Target, a hemerythrin HHE cation binding domain-containing protein from Micromonospora: MVTHPIQQPTTVLRRALAAPGPGWREQLIVQLGPVRRGFTEHVRVTEGPSGRYAAVLRTAPRLHRGVHLLVGEHTAIVGALAALQHAAGLASVSAEELREQTGNLLRALDRHRRRGADLLWEAYQADLGGED

Starting binder, an antibody Fv: VH: QVQLQQSDAELVKPGASVKISCKASGYGVTEYSMHWVKQKPEQGLEWIGYIIIDDGKIKYNEKFKGKATLTADKSSSTAYMQLNSLTSEDSAVYFCKMGGPAYWGQGTTLTVSS VL: DIVMTQSQKFMSTSLGNRVSVTCKASQNINNKLAWFQQKPGQSPKTLIYSANIRASGVPDRFTGSGSGTDFTLTINNVQSEDLAEYFCQQYYKGPKTFGGGTKLEIK

The predicted pose of the binder on its target:
């Protein structure tokens, strides 16, 4: 995967989640901004009219269900990022609850990245440049 | 999430034909291309071709046209490869592989014994 | 056909070291290159595609680099489970072709 603005902040959060310590909540708050901005850009470059999903569907229209599912994941992740940022700002939300929500979000981001990359590779392998 | 299960090893005589299966399970597996790859000991990997289970689209490596015939059964999400007129040069492990997702079958060993 | 050449058939290294496996294409393949790992007795596993994108579940210590005709798979901090054969494959033009493989031994 090409290095992306959200890659570095999620790596920092993943490492902190594995070995939590004092100041974890503050680090989460610091890193959520960059993660949200990076994911917003990801949505724009994939869903935009000249974006990657439009290119997939021109090349491989049979993959429309996969594209539709990825777009649905965009909506869910945007919502989860907003909810986590809101929760991180509430004193009544425990650090343990924030760690759990952050872990769930990181797993969803990783799964989304994998599915998107697999879709793009399929579109090229079967519908471009092949023998025949 | 996606699993590819290939049929068992085969021991066959020269001149025979064999049909190897690759059953796919998981979401969306009939939409992705199913590739077949041959591996001989010490000789590396050769791409045979693909079939898309959903619509039956096929592409072959020219080297394997006439040797391999790719088919599929959409209702069982199973791809098949038939190898004809077997010789000792066809003895190999044959893999199925999903084109998009990074999934490989466990391999099917074919031994053509003279 | 596009010929993929892995000039090193065997490489030997120690745990924790950095090793680089090279692959050369006979023509420009527009970064349509994948790397596969095959451990003894197992089916291949996809490591890298598009020259530098890691497949699902592949550790960060595997990186792909290069462009045009010259490509490299770098394994940092080599672990004992990295004992395997490594293949490159182009998927730019048919027929799709593999390199001859590089066997990595861990001392």

The site centres on the target's helical stretch R114–D127, with neighbouring residues from R62 to E73 and the C-terminal tail. Numbering is sequential along each chain, and residues without a heavy-chain or light-chain label belong to the target. Every structure and outcome here is computed by a model, not measured in a lab. Each variant is compared with the working design, initially the starting binder.

Could light-chain Y49→E give the binder a tighter hold on the target?

Prediction: No, a looser hold. This framework tyrosine lies against A117 and W121, whereas glutamate only grazes W121. A charged side chain probably makes a poor cover for this nonpolar patch.

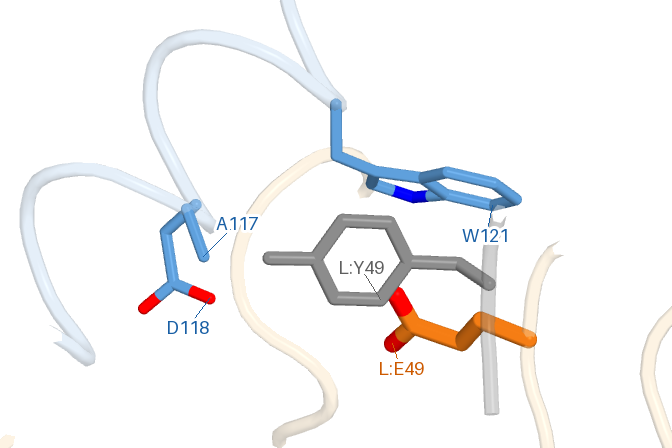
Light-chain Y49→E near A117, D118 and W121, with the old side chain gray, the new orange and target residues blue. In every panel, a dashed line is a polar contact in that particular model; the description keeps to bonds found in a majority of the models.

What is the expected impact of heavy-chain Y27→V / light-chain K96→T on binding strength?

Prediction: It is essentially unaffected. The shorter residues give up contact with L69 in CDR-H1 and Q125 in CDR-L3, while light-chain A34 meets W121. Neither lost contact seems essential, and the working design stands.

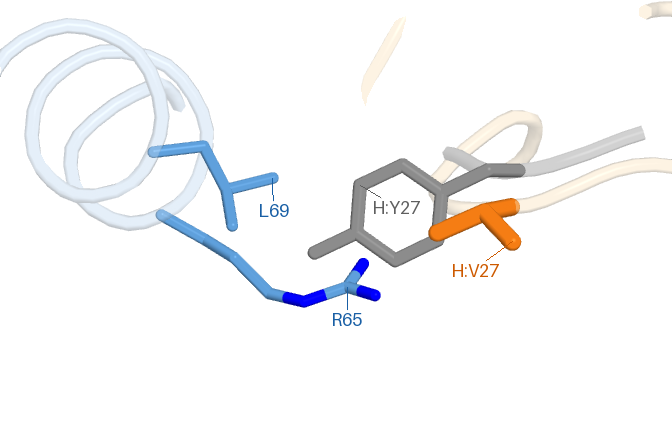
Heavy-chain Y27→V with R65 and L69.

Is heavy-chain S33→A / heavy-chain G99→S predicted to be the better binder?

Prediction: No, it fares worse. In CDR-H1, alanine keeps the backbone hydrogen bond to E122 but loses the one made by the hydroxyl. The new CDR-H3 serine bonds to E122 and W121 in place of glycine's bond to Q125, apparently without compensating.

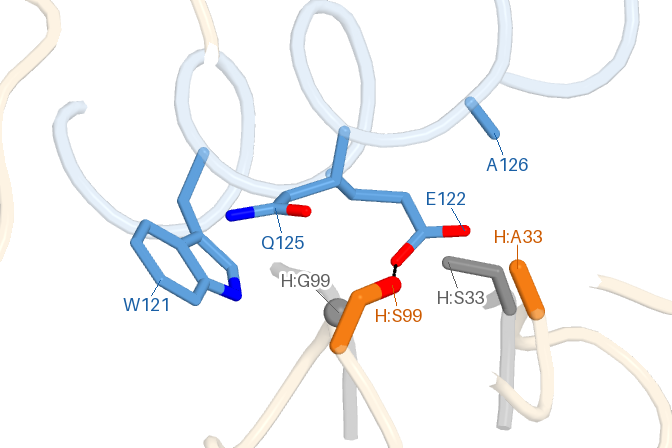
Heavy-chain S33→A / G99→S with W121, E122, Q125 and A126.

Does heavy-chain Y32→H / light-chain Y91→T strengthen modelled binding?

Prediction: No, binding gets weaker. The CDR-H1 histidine still meets E122 but misses L63. In CDR-L3, tyrosine spans W121, Y124 and Q125, while threonine reaches only W121. Lost aromatic surface may outweigh a new salt bridge from heavy-chain D54 to R65.

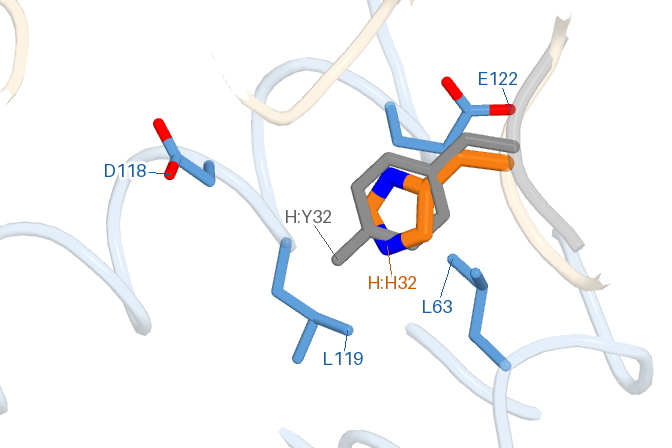
Heavy-chain Y32→H with L63, D118, L119 and E122.

How would you summarise the binding consequence of heavy-chain Y27→L / heavy-chain H35→F / light-chain G94→V?

Prediction: Reduced binding. Leucine loses L69, phenylalanine presses more closely on Q125, and valine only brushes the tail. Losing L69 was tolerated earlier, so these contacts leave the decline unexplained.

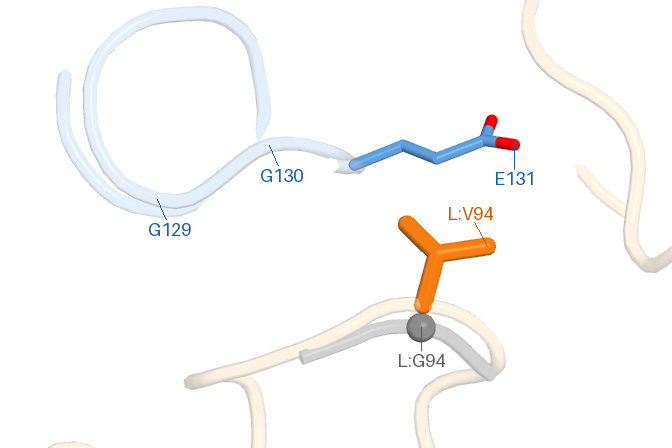
Light-chain G94→V with G129, G130 and E131.

Could heavy-chain S33→N / heavy-chain I52→L tighten the hold?

Prediction: No, a much looser hold. The serine's bonds to E122 and the CDR-H2 isoleucine's contact with R62 are both at stake. The model cannot place this variant reliably, so neither mutation can be singled out.

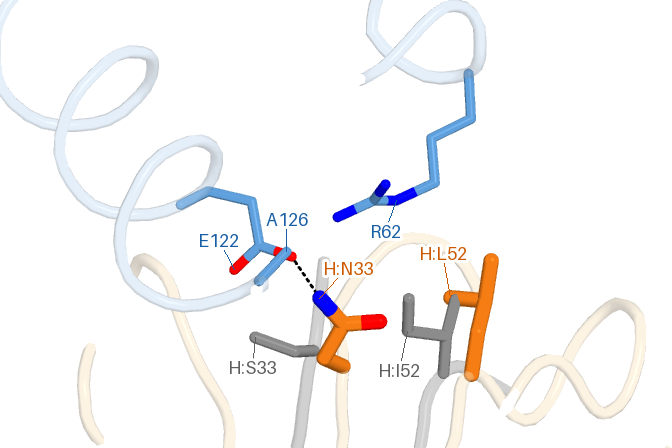
Heavy-chain S33→N / I52→L with R62, E122 and A126.

How is binding strength expected to respond to heavy-chain Y32→K / heavy-chain G99→S / light-chain Y92→H?

Prediction: It decreases. The original residues respectively rest on L63 and E122, bond to Q125, and skim Y124 and G129. The new binding geometry is too uncertain to show what replaces these contacts.

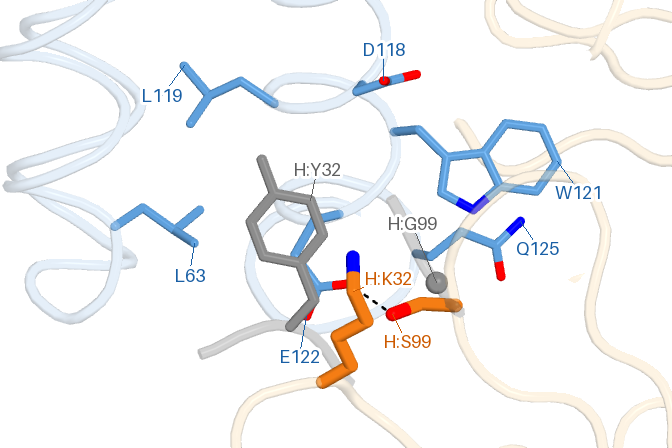
Heavy-chain Y32→K / G99→S with L63, E122, Q125 and their neighbours.

Is the heavy-chain S33→F variant predicted to bind better?

Prediction: No, far worse, with no dependable arrangement of the complex. This mutation acts alone, so the position itself matters. A rigid ring cannot reproduce the hydroxyl's bond to E122 and may crowd its surroundings.

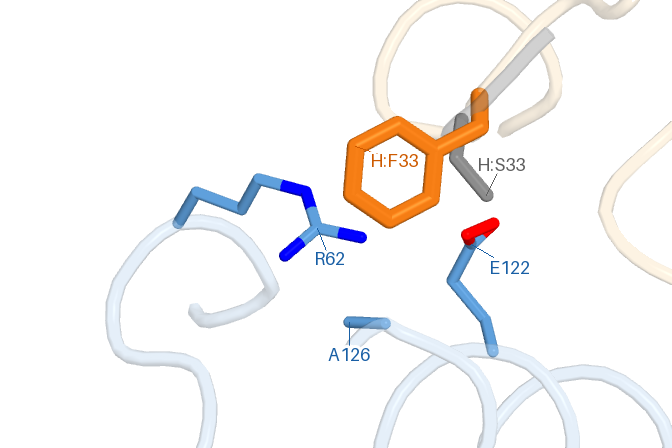
Heavy-chain S33→F with R62, E122 and A126.

Does heavy-chain I52→Q strengthen binding?

Prediction: No, binding weakens, and the docking becomes uncertain. Isoleucine sits against R62, and its branched, nonpolar shape may suit that spot better than a flexible amide.

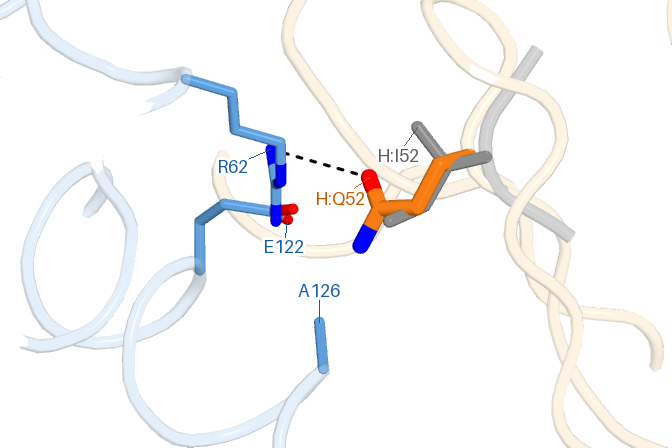
Heavy-chain I52→Q with R62, E122 and A126.

What is the binding consequence of light-chain Y49→W?

Prediction: Enhanced binding. The larger ring keeps W121 and trades A117 for L120, while heavy-chain H35 gains a hydrogen bond to Q125. Some contacts with Y124 and Q125 fade, but broader hydrophobic cover plausibly outweighs them, consistent with the glutamate result. This becomes the working design.

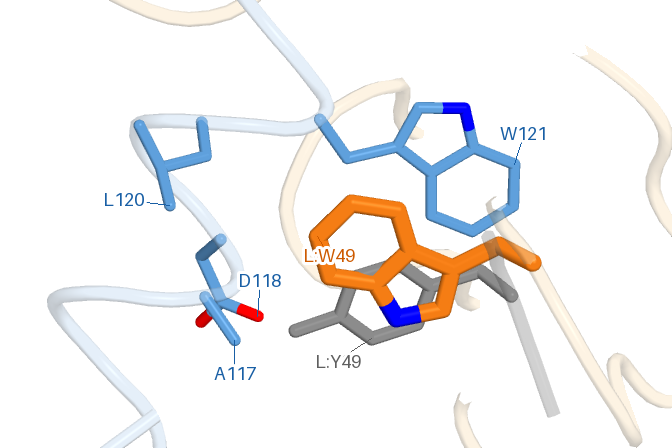
Light-chain Y49→W with A117, D118, L120 and W121.

Could heavy-chain Y50→I / light-chain W49→F / light-chain Y92→L give a tighter hold?

Prediction: No, a looser one. In CDR-H2, isoleucine still touches A126 but cannot hydrogen-bond to its backbone as tyrosine does. Phenylalanine retreats from L120 to A117, and leucine, like its predecessor, merely grazes L128. Hydrogen bonds to Q125 also disappear, leaving several possible causes.

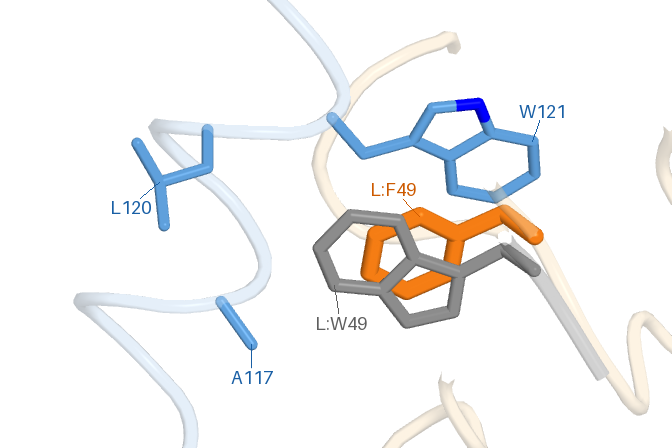
Light-chain W49→F with A117, L120 and W121.

What impact does heavy-chain S33→E / heavy-chain G100→A have on modelled binding strength?

Prediction: It decreases sharply, and no credible placement emerges. Both original residues hydrogen-bond to E122. Glutamate could repel that acid, and alanine could strain CDR-H3, but both explanations are conjecture.

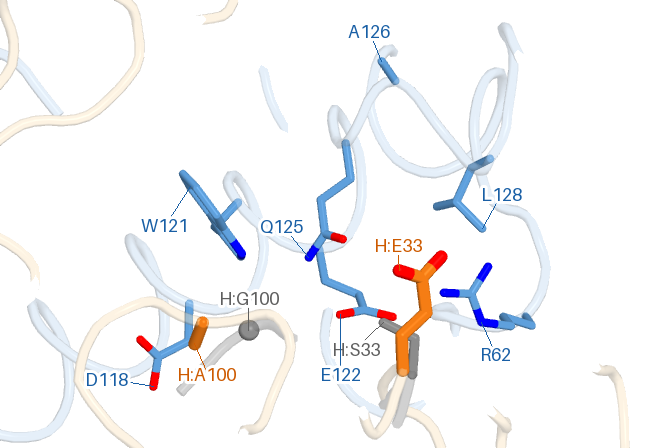
Heavy-chain S33→E / G100→A with E122 and surrounding target residues.

Is heavy-chain S33→R predicted to make the better binder?

Prediction: No, a worse one. Arginine keeps the backbone bond to E122 and forms salt bridges with E122 and E131. However, it approaches the positive R62, and hydrogen bonds from heavy-chain H35 and light-chain K96 to Q125 vanish. Repulsion and disturbed neighbours may cost more than the bridges return.

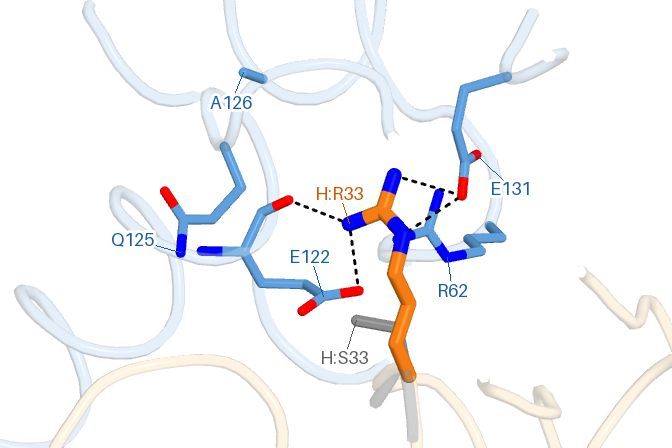
Heavy-chain S33→R with R62, E122, Q125, A126 and E131.

Does heavy-chain Y50→V / heavy-chain D54→W strengthen binding?

Prediction: No, binding gets weaker. Valine abandons both the packing and the hydrogen bond at A126, touching L128 instead. Tryptophan finds no lasting partner where aspartate skimmed R65, so it seems to offer nothing in return.

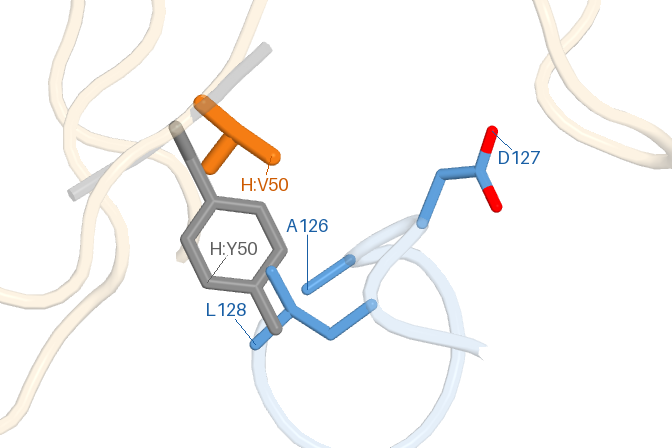
Heavy-chain Y50→V with A126, D127 and L128.

How would you sum up the effect of heavy-chain G28→L / heavy-chain Y50→W / light-chain K32→R?

Prediction: Enhanced binding. Leucine reaches R65 and L69, where glycine had no steady contact. Tryptophan preserves the packing and hydrogen bond at A126, and the CDR-L1 arginine settles against Y124, which lysine only brushed. Added packing may explain the gain despite a lost salt bridge from heavy-chain K57 to D127. All three mutations enter the working design, their individual contributions unknown.

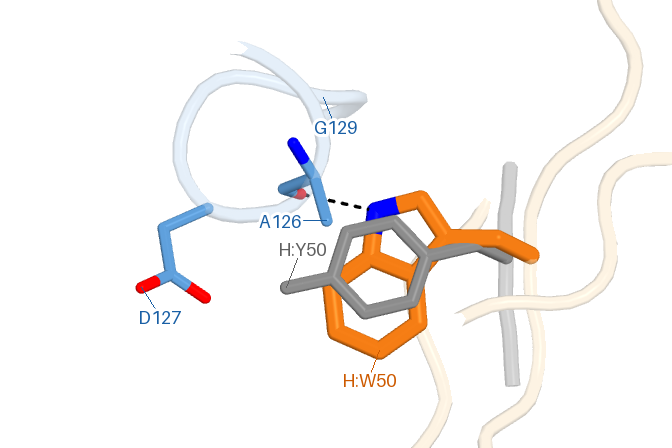
Heavy-chain Y50→W with A126, D127 and G129.

Could heavy-chain Y32→F / light-chain S56→M / light-chain Y91→T tighten the hold?

Prediction: No, it loosens. Phenylalanine keeps tyrosine's partners and adds D118, and the CDR-L2 methionine lies along R113 and R114. Threonine, though, lets go of W121 and Q125, and light-chain R32 leaves Y124. Threonine is a likely suspect, having appeared in an earlier setback, but it is never tested alone.

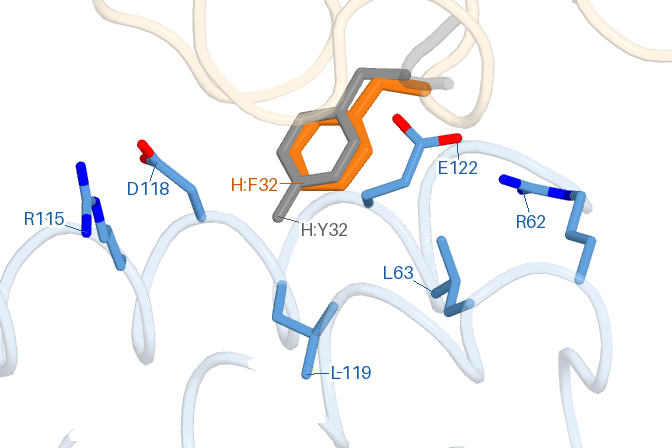
Heavy-chain Y32→F with L63, D118, L119, E122 and nearby arginines.

What is the expected impact of light-chain N52→S / light-chain K96→H on binding strength?

Prediction: It increases. Neither asparagine nor serine makes steady target contact. Histidine rests against Q125 where lysine hydrogen-bonded, and heavy-chain K97 now bonds to that glutamine. Heavy-chain A102 meets W121, and light-chain Y91 regains Y124. This suggests a better fit along the helix, though the mutations are not separated. Both are kept.

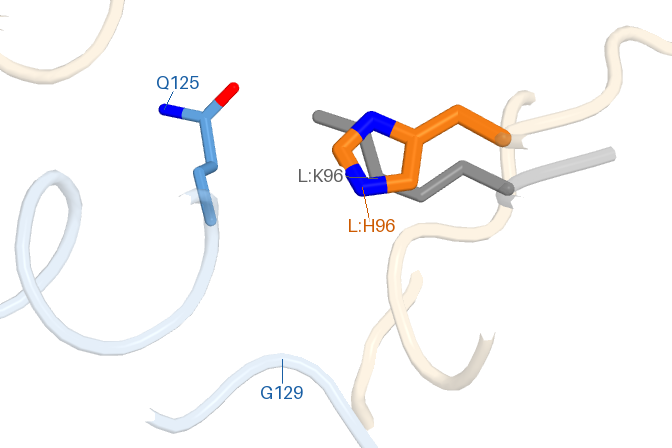
Light-chain K96→H with Q125 and G129.

That working design is the best overall. It carries heavy-chain G28→L / Y50→W and light-chain K32→R / Y49→W / N52→S / K96→H, and is predicted to bind far better than the start, with moderate confidence in its interface.

Final sequence: VH: QVQLQQSDAELVKPGASVKISCKASGYLVTEYSMHWVKQKPEQGLEWIGWIIIDDGKIKYNEKFKGKATLTADKSSSTAYMQLNSLTSEDSAVYFCKMGGPAYWGQGTTLTVSS VL: DIVMTQSQKFMSTSLGNRVSVTCKASQNINNRLAWFQQKPGQSPKTLIWSASIRASGVPDRFTGSGSGTDFTLTINNVQSEDLAEYFCQQYYKGPHTFGGGTKLEIK

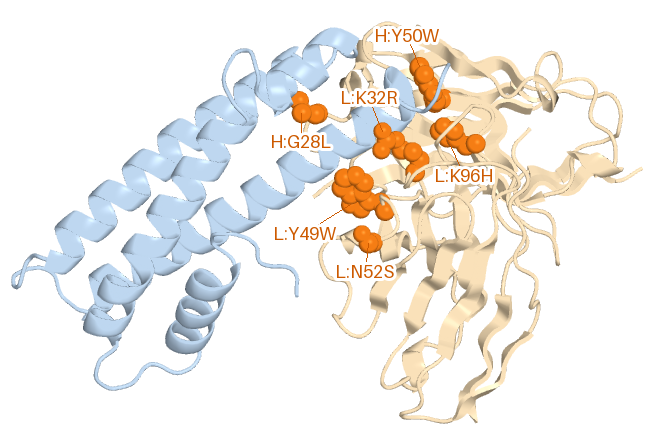
The final complex, with the target pale blue, the binder pale orange and side chains that differ from the start as orange spheres.

What, then, does this target want? The predictions favor broad aromatic cover around W121: tryptophan at light-chain 49, reaching A117 and L120 too, and tyrosine at light-chain 91, spanning Y124 and Q125. At E122 they favor a small hydroxyl at heavy-chain 33, with heavy-chain Y32 and the glycines at heavy-chain 99 and 100 retained. Isoleucine at heavy-chain 52 suits R62. With less certainty, since they arrive in combinations, they favor heavy-chain L28 against R65 and L69, a large aromatic at heavy-chain 50 over A126, light-chain R32 on Y124 and light-chain H96 on Q125.

They argue against an acid at light-chain 49, replacing heavy-chain S33 or I52, and trimming the rings at heavy-chain 50 or light-chain 91. Extra salt bridges do not guarantee stronger predicted binding, especially when the same side chain brings a positive charge close to R62.